Study questions on a minibinder for a ferredoxin-type domain

The target is the 2Fe-2S ferredoxin-type domain-containing protein from Marispirochaeta aestuarii.

Target sequence: MARLTVQPENRSYPLSATVSLLNTLLRNSHPIQHKCGGKTQCGTCRIRILEGSRFLNPVGENELNRLGQENLAAGLRLACQTFAYGDVSIEIPKD

Starting binder, 63 residues: SDEMEEILRELEELVEEKLPDNPEAQRKLRKVKEKYRRGGDDEIVLRLIWAFQIYIAEVQEEQ

A model of the two together, with the target as the first chain:
């Protein structure tokens, strides 16, 4: 069973390939900031991939447009648009 | 596999719930199911499912 690990807390949760990293965090009551103007996902759910990037879904056009190439190169993804089929370690940046 | 078949069933239910009258969504669903039926690698099929889940979320966000 793949696992999502969040640093620096070192909290680990089961990760299903078809459940986004955001929903994984929310289902396990892990705090993550997300601000929406009345929609489910709004683009403030930024995470930084520490390990396991090879298991992630490809970056889509919308994610690229919202984050930009520089942020993606730094390992940032949108948790609501990120899925993985293997073990992933992340941190949740403070804005 | 049995797990992939369950995932595809769940995806089909999600499409019917969230996008019941969307012909583009039905076309995408059919494409994913066809890729699986033709023996597509699980990783490739998963990538199609992921793209589709993101598409569904984006369409709902625009409503």
């Amino acid at each position: 069973m793949a696992r999502l690990t969040v640093q620096p807390e070192n909290r680990s949760y089961p990760l299903s390939a078809t459940v986004s990293l955001l929903n994984t965090l929310l289902r396990n009551s892990h705090p993550i900031q997300h601000k929406c103007g009345g929609k489910t996902q709004c683009g403030t759910c930024r995470i930084r991939i520490l390990e396991g990037s090879r298991f992630l879904n490809p970056v889509g056009e919308n994610e690229l447009n919202r984050l930009g190439q520089e942020n993606l190169a730094a390992g940032l993804r949108l948790a609501c648009q990120t899925f993985a089929y293997g073990d992933v370690s992340i941190e949740i940046p403070k804005d | 596999s049995d797990e992939m078949e369950e995932i595809l069933r769940e995806l089909e239910e999600l499409v019917e719930e969230k996008l019941p009258d969307n012909p583009e969504a039905q076309r995408k669903l059919r494409k994913v199911k066809e890729k699986y039926r033709r023996g597509g690698d699980d990783e490739i099929v998963l990538r199609l499912i992921w793209a589709f889940q993101i598409y569904i979320a984006e369409v709902q966000e625009e409503q």

Every structure and every binding outcome here was computed by a structure prediction model; nothing was measured.

In the starting design, the binder's Trp50, on its third helix, packs on the target's Leu56, Asn57, Pro58, Phe83, Ala84 and Tyr85, and its side chain hydrogen-bonds to the backbone of Ala17. What happens in the first trial, when W50V replaces this large aromatic with a small aliphatic? The mutant ranks far higher and becomes the incumbent. Val50 still packs on Ala17, Asn57, Phe83, Ala84 and Tyr85, while the whole binder shifts in its modelled pose. The binder's Arg47 now packs on Tyr85 and its Ala51 on Pro58. A likely reason is size: the smaller side chain may let the helix settle into a better position.

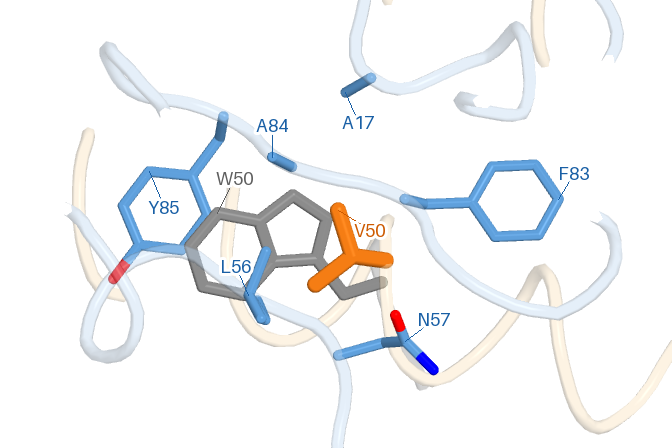
Close-up of W50V, with the old binder laid onto the new pose: old side chain gray, new one orange, and the target's Ala17, Leu56, Asn57, Phe83, Ala84 and Tyr85 blue. Dashes in these pictures mark polar contacts in a single prediction; the text counts only contacts that most of the models share.

Leu11, on the binder's first helix, makes only light contact with the target's Thr18. Does it matter if L11Q turns this greasy side chain into a polar one? It does: the mutant ranks far lower, and the incumbent stays. The model settles on no trustworthy pose, so there are no new contacts to read. Such light contact cannot explain so large a fall; perhaps the polar amide disturbs packing within the binder itself.

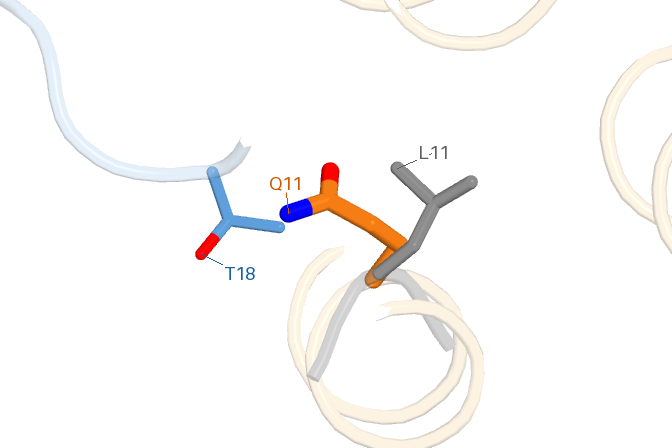
Close-up of L11Q laid onto the earlier design's pose, with the target's Thr18.

Two mutations come together in the next trial, E43W and Q53F. The binder's Glu43 hydrogen-bonds to and packs on the target's Tyr85, while its Gln53 packs on Thr18 and Phe83 and hydrogen-bonds through its side chain to the backbone of Ala17. Can two large aromatics take over these roles? The pair ranks far lower and is dropped. Again the predicted pose is unreliable. Added bulk and lost hydrogen bonds are both plausible causes, but the trial cannot say which mutation does the harm.

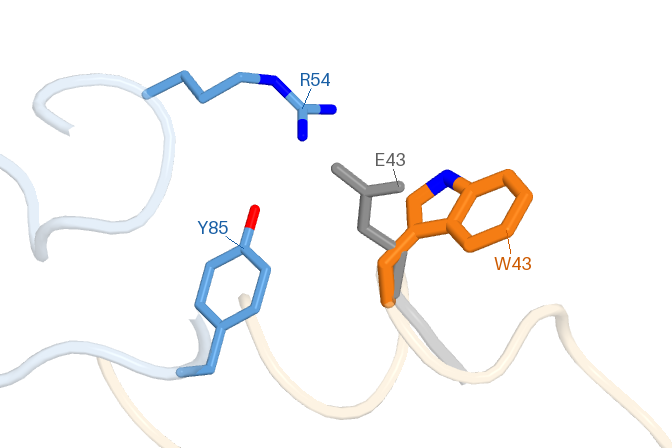
Close-up of E43W laid onto the earlier design's pose, with the target's Arg54 and Tyr85.

The incumbent's Val50 packs on the target's Ala17, Asn57, Phe83, Ala84 and Tyr85. Would V50L, a slightly larger aliphatic, fill that site better? No, it ranks lower, and valine is kept. Leu50 touches the same five residues, and the binder's Gln53 gains a hydrogen bond to the backbone of Thr18, but Ala51 no longer packs on Pro58. The extra bulk may push the helix slightly off its preferred position.

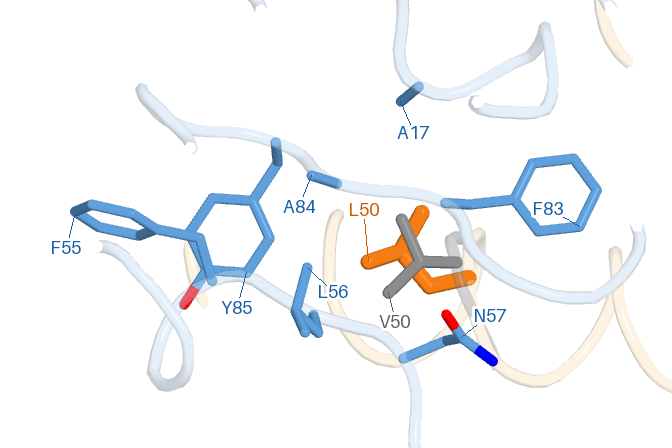
Close-up of V50L, with the target's Ala17, Phe55, Leu56, Asn57, Phe83, Ala84 and Tyr85.

Now consider R47I together with Q53G. The binder's Arg47 packs on the target's Tyr85; Gln53 packs on Thr18 and Phe83 and hydrogen-bonds to the backbone of Ala17. What follows when one side chain loses its charge and the other disappears? The double mutant ranks far lower, leaving the incumbent unchanged, and no dependable pose emerges. Glycine removes all of Gln53's side-chain contacts and tends to loosen a helix, yet the loss of arginine could matter as much.

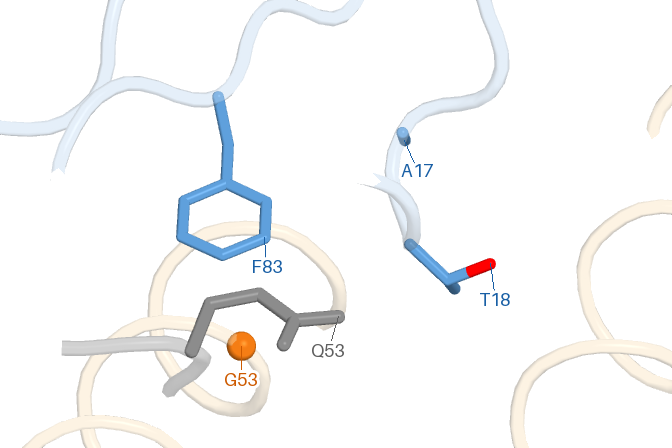
Close-up of Q53G, with the target's Ala17, Thr18 and Phe83.

Near the end of the third helix, the binder's Glu58 uses its side chain to hydrogen-bond to the backbone of the target's Glu61. Is that bond worth keeping, or can E58L trade it for a greasy surface? The trade ranks far lower and is rejected, with no pose the model trusts. Leucine cannot form the side-chain hydrogen bond, which probably accounts for at least part of the drop.

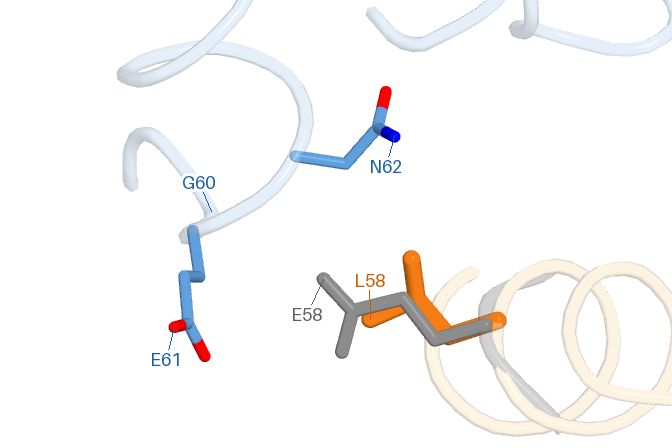
Close-up of E58L, with the target's Gly60, Glu61 and Asn62.

The binder's Ile49 only grazes the target's Ala17. Should I49M, one nonpolar side chain for another, make much difference? Surprisingly, it ranks far lower, and isoleucine stays. The computed pose cannot be relied on, and the faint contact with Ala17 does not explain the size of the fall. A change in the binder's own packing is possible, but the contacts do not show it.

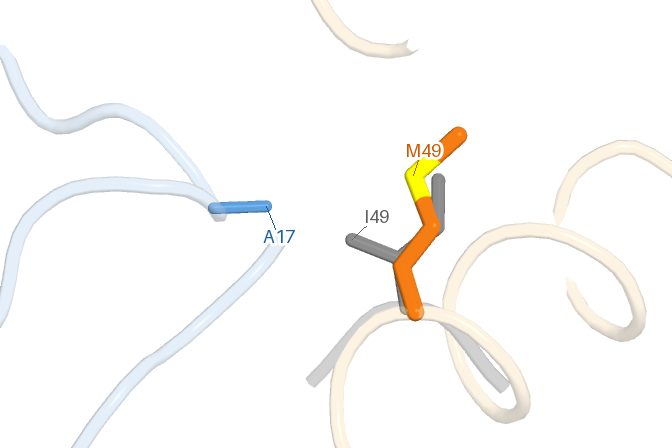
Close-up of I49M laid onto the earlier design's pose, with the target's Ala17.

The next trial combines I54G and E62N. The binder's Ile54 packs on the target's Asn57 and Phe83, whereas its Glu62 has no steady contact with the target. What is the net effect of removing one side chain and neutralizing another? The pair ranks higher, so both mutations join the incumbent. Gly54 keeps only light contact with Asn57, Gln81 and Phe83, and the binder's Asn62 hydrogen-bonds to the target's own Asn62. Nearby, the binder's Ala57 now packs on Phe83, and its Glu58 hydrogen-bonds to the backbone of the target's Asn62 as well. The binder's Glu10 loses its contacts with Ser16 and Thr18. The new contacts may outweigh those lost, but the credit cannot be divided between the two mutations.

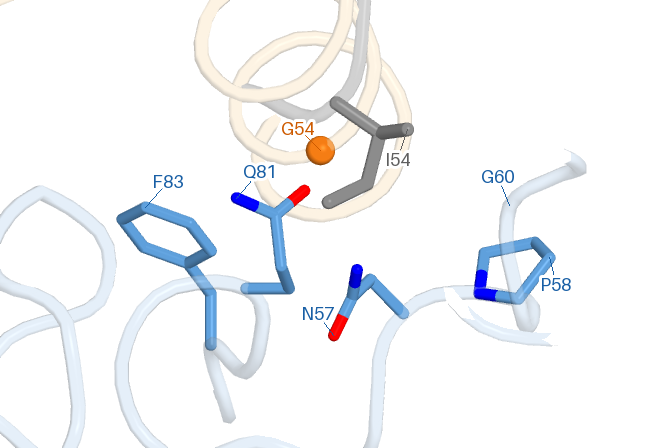
Close-up of I54G, with the target's Asn57, Pro58, Gly60, Gln81 and Phe83.

The binder's Leu46 packs on the target's Tyr85. Since valine suits position 50, does L46V suit this one? It ranks far lower, and leucine remains. Val46 still packs on Tyr85, but the neighboring Glu43 of the binder loses its hydrogen bond to that tyrosine. The shorter side chain may support this region less well, though these contacts hardly seem enough to explain so steep a drop.

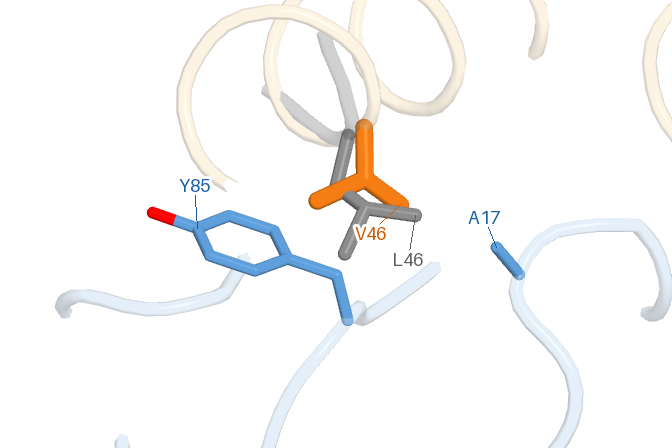
Close-up of L46V, with the target's Ala17 and Tyr85.

What does a single added hydroxyl do at the binder's Ala51, which packs on the target's Pro58? With A51S the ranking is about level, and the incumbent is retained. Ser51 touches Asn57 and Pro58 only lightly, while the binder's Glu61 now packs on the target's Asn62. Serine is nearly as small as alanine, which may be why the site tolerates it.

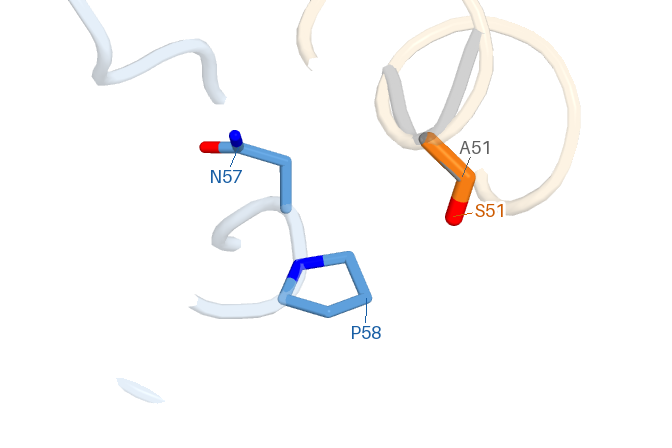
Close-up of A51S, with the target's Asn57 and Pro58.

I7T and V50H are tried together. The binder's Ile7 brushes the target's Thr18, and its Val50 packs on Ala17, Asn57, Phe83, Ala84 and Tyr85. Can both positions accept more polar side chains? The combination ranks far lower and is discarded, without a credible pose. A polar histidine among mostly nonpolar contacts is a reasonable suspect, but this trial alone does not separate it from I7T.

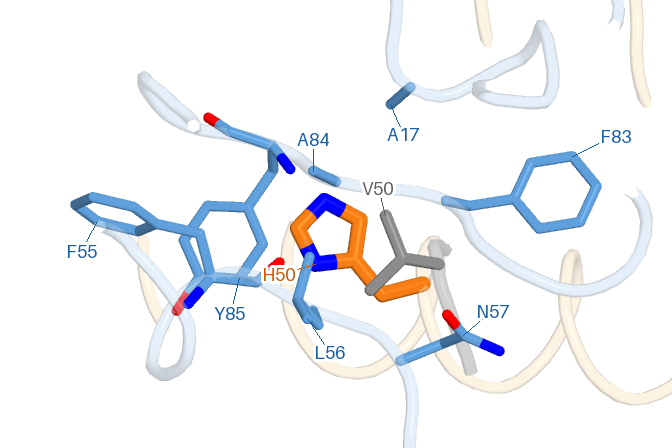
Close-up of V50H laid onto the earlier design's pose, with the target's Ala17, Phe55, Leu56, Asn57, Phe83, Ala84 and Tyr85.

The binder's Glu58 now packs on the target's Gly60 and Asn62, and its side chain hydrogen-bonds to the backbone of Glu61 and Asn62. Will E58N, shorter and uncharged but still polar, serve as well? It ranks lower, so glutamate stays. Asn58 hydrogen-bonds to the target's Asn62 in several ways and packs on it, but its contacts with Gly60 and Glu61 are gone. Its shorter reach is a likely reason.

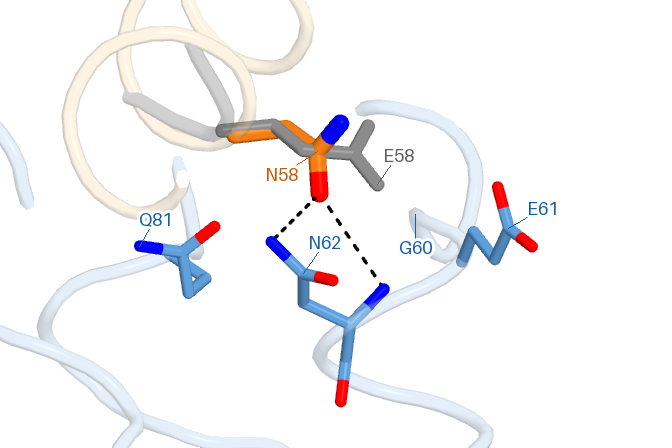
Close-up of E58N, with the target's Gly60, Glu61, Asn62 and Gln81.

On the first helix, the binder's Glu10 hydrogen-bonds to the target's Thr18. Does E10H, which swaps an acid for an aromatic ring, upset this? The two designs rank about the same, and the incumbent holds. His10 keeps the hydrogen bond and also packs on Thr18. Either polar side chain appears able to serve this contact.

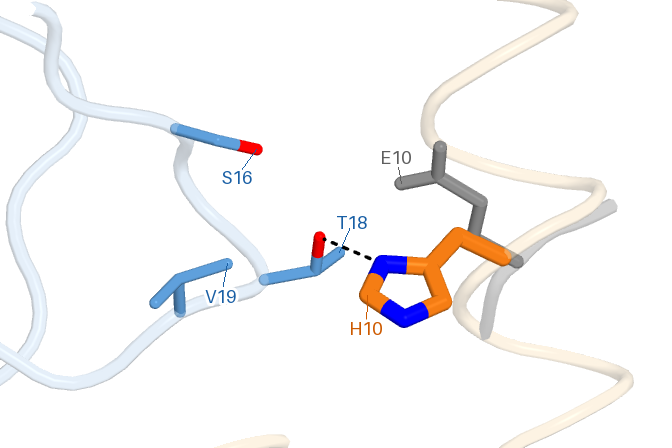
Close-up of E10H, with the target's Ser16, Thr18 and Val19.

The binder's Gln53 packs on the target's Thr18 and Phe83, and its side chain hydrogen-bonds to the backbone of Ala17 and Thr18. Is Q53A, which must give up those hydrogen bonds, a loss? On the contrary, it ranks higher and becomes the incumbent. Ala53 still packs on Phe83, and the binder's Glu10 now hydrogen-bonds to Ser16 and packs on Thr18. Perhaps a small nonpolar residue suits this place beside Phe83 better than a polar one that must be partly buried.

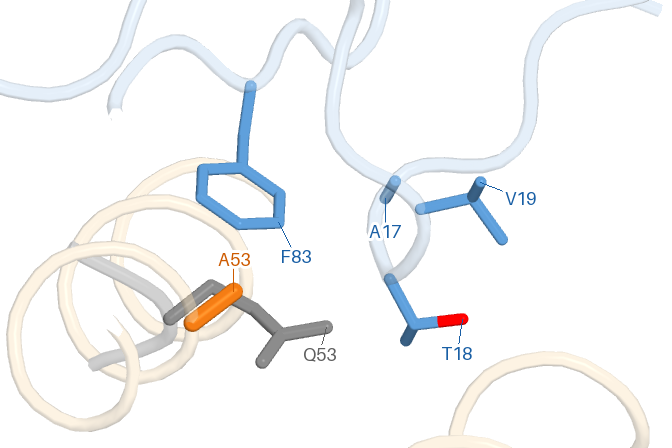
Close-up of Q53A, with the target's Ala17, Thr18, Val19 and Phe83.

A51L and E58F both add nonpolar bulk. The binder's Ala51 packs on the target's Pro58; its Glu58 packs on Gly60 and hydrogen-bonds to the backbone of Glu61 and Asn62, despite lying close to the like charge of Glu61. Does the added bulk pay? The pair ranks lower and is not carried forward. Leu51 still packs on Pro58 and Phe58 packs on Asn62, but Glu58's hydrogen bonds vanish, as does the one between the binder's Asn62 and the target's Asn62. Those losses may matter, though the two mutations are not separated.

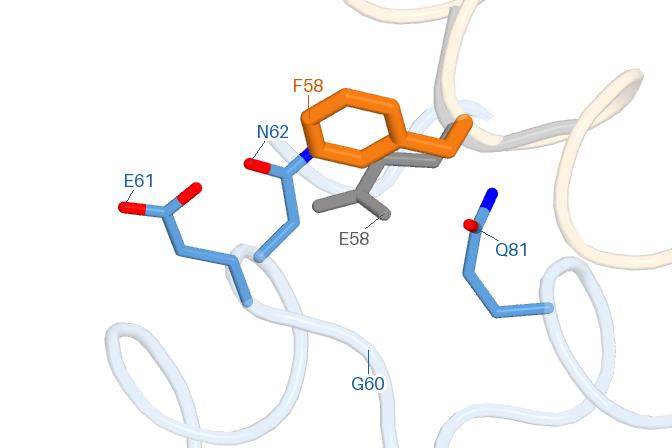
Close-up of E58F, with the target's Gly60, Glu61, Asn62 and Gln81.

The binder's Leu8 has no steady contact with the target. Does L8I, a change of shape alone, register at all? The ranking hardly moves, and leucine is kept. Ile8 makes no steady contact either, which fits the flat result.

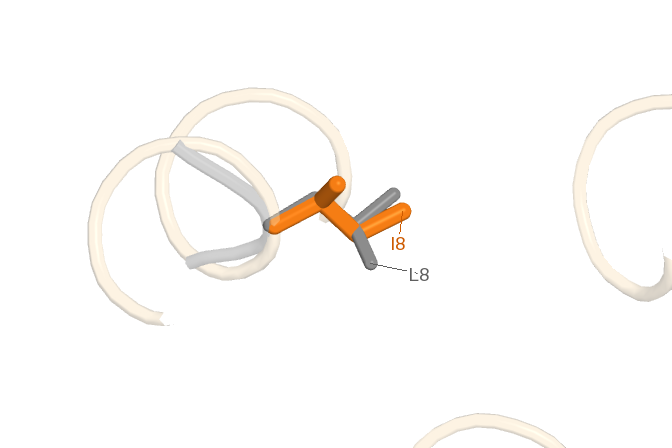
Close-up of L8I, with no target residue close enough to be drawn.

I7T returns, this time alone. The binder's Ile7 lightly touches the target's Ala17 and Thr18; is it needed? Apparently not: the mutant ranks about the same, and the incumbent stands. Thr7 touches the same two residues just as lightly. This makes V50H the likelier culprit in the earlier pair, although the backgrounds differ.

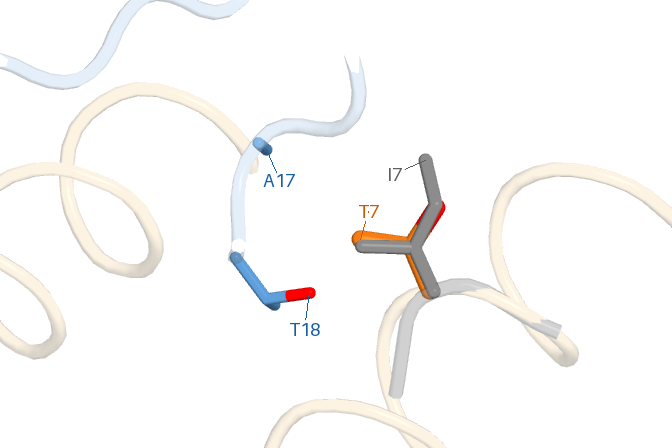
Close-up of I7T, with the target's Ala17 and Thr18.

With Ala53 packing on the target's Phe83, is there room for a longer nonpolar side chain, as in A53M? There seems to be room but no advantage, since the ranking is about equal and alanine remains. Met53 packs on both Thr18 and Phe83, while the binder's Glu10 loses its hydrogen bond to Ser16 and its packing on Thr18. Gain and loss may roughly cancel.

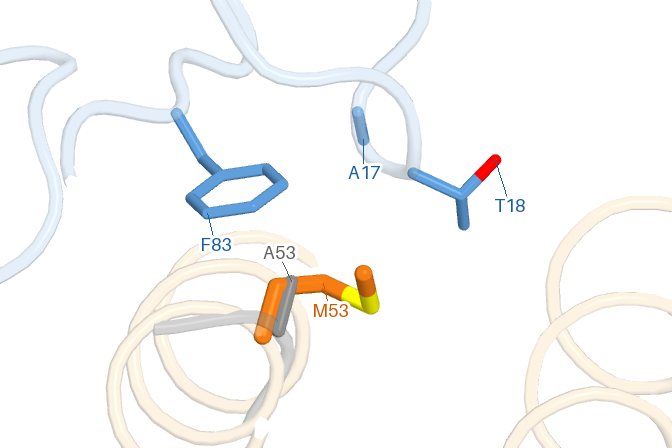
Close-up of A53M, with the target's Ala17, Thr18 and Phe83.

P20G changes a binder loop that has no steady contact with the target, and E61D shortens an acid. The binder's Glu61 packs on the target's Lys39 and Thr40 and hydrogen-bonds to Thr40, including its backbone. Does the pair shift the balance? It ranks about the same, so neither mutation is adopted. Asp61 keeps all these contacts and adds a hydrogen bond to the target's Asn62. The retained negative charge beside Lys39 may explain the tolerance.

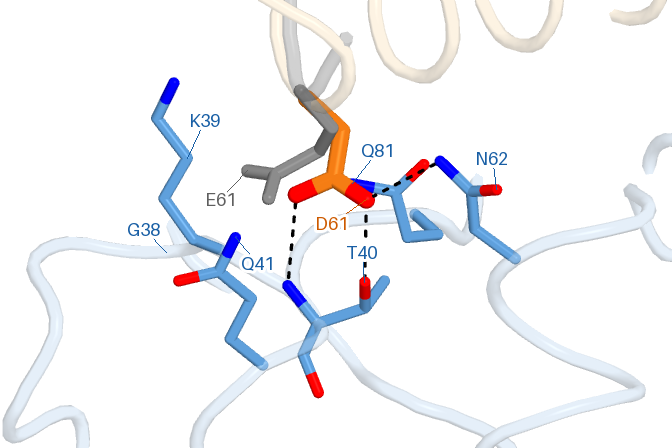
Close-up of E61D, with the target's Gly38, Lys39, Thr40, Gln41, Asn62 and Gln81.

The best design overall carries W50V, I54G, E62N and Q53A, and ranks far higher than the starting design.

Final binder: SDEMEEILRELEELVEEKLPDNPEAQRKLRKVKEKYRRGGDDEIVLRLIVAFAGYIAEVQENQ

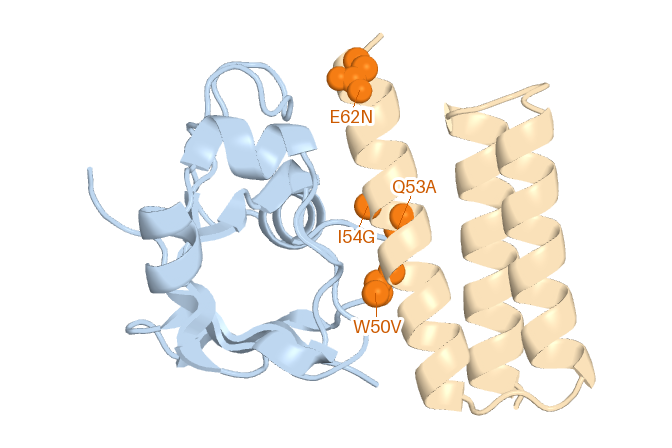
The whole final complex, target pale blue and binder pale orange, with the side chains that differ from the start as orange spheres.

What, then, does this target want from a binder? The predictions favor a third helix with a compact, nonpolar face against the target's Ala17, Asn57, Phe83, Ala84 and Tyr85. Position 50 is central: valine ranks above both tryptophan and leucine, and histidine fares badly in a pair. Position 46 favors leucine over valine against Tyr85. Position 53 favors a nonpolar side chain beside Phe83, with alanine and methionine about equal; phenylalanine and glycine fail there only in pairs, so their own effects remain open. At position 51, beside Pro58, alanine or serine will do.

Polar side chains belong around this core. Glutamate at 58 is the best choice tried, apparently for its hydrogen bonds to the backbone of the target's Glu61 and Asn62. An acid at 61 suits Lys39 and Thr40, and glutamate or histidine at 10 can serve Thr18. Glu43 and Arg47 both meet Tyr85, and Glu43 also forms a salt bridge with Arg54, but both were replaced only in pairs, so keeping them is merely prudent. The benefit of glycine at 54 and asparagine at 62 is likewise known only for the two together.

The predictions advise against extra bulk or a polar ring at 50, and against losing the acid at 58. They also warn against altering Leu11 or Ile49, whose light contacts understate their computed importance. Positions 7 and 8 tolerate the changes tried and offer little to gain.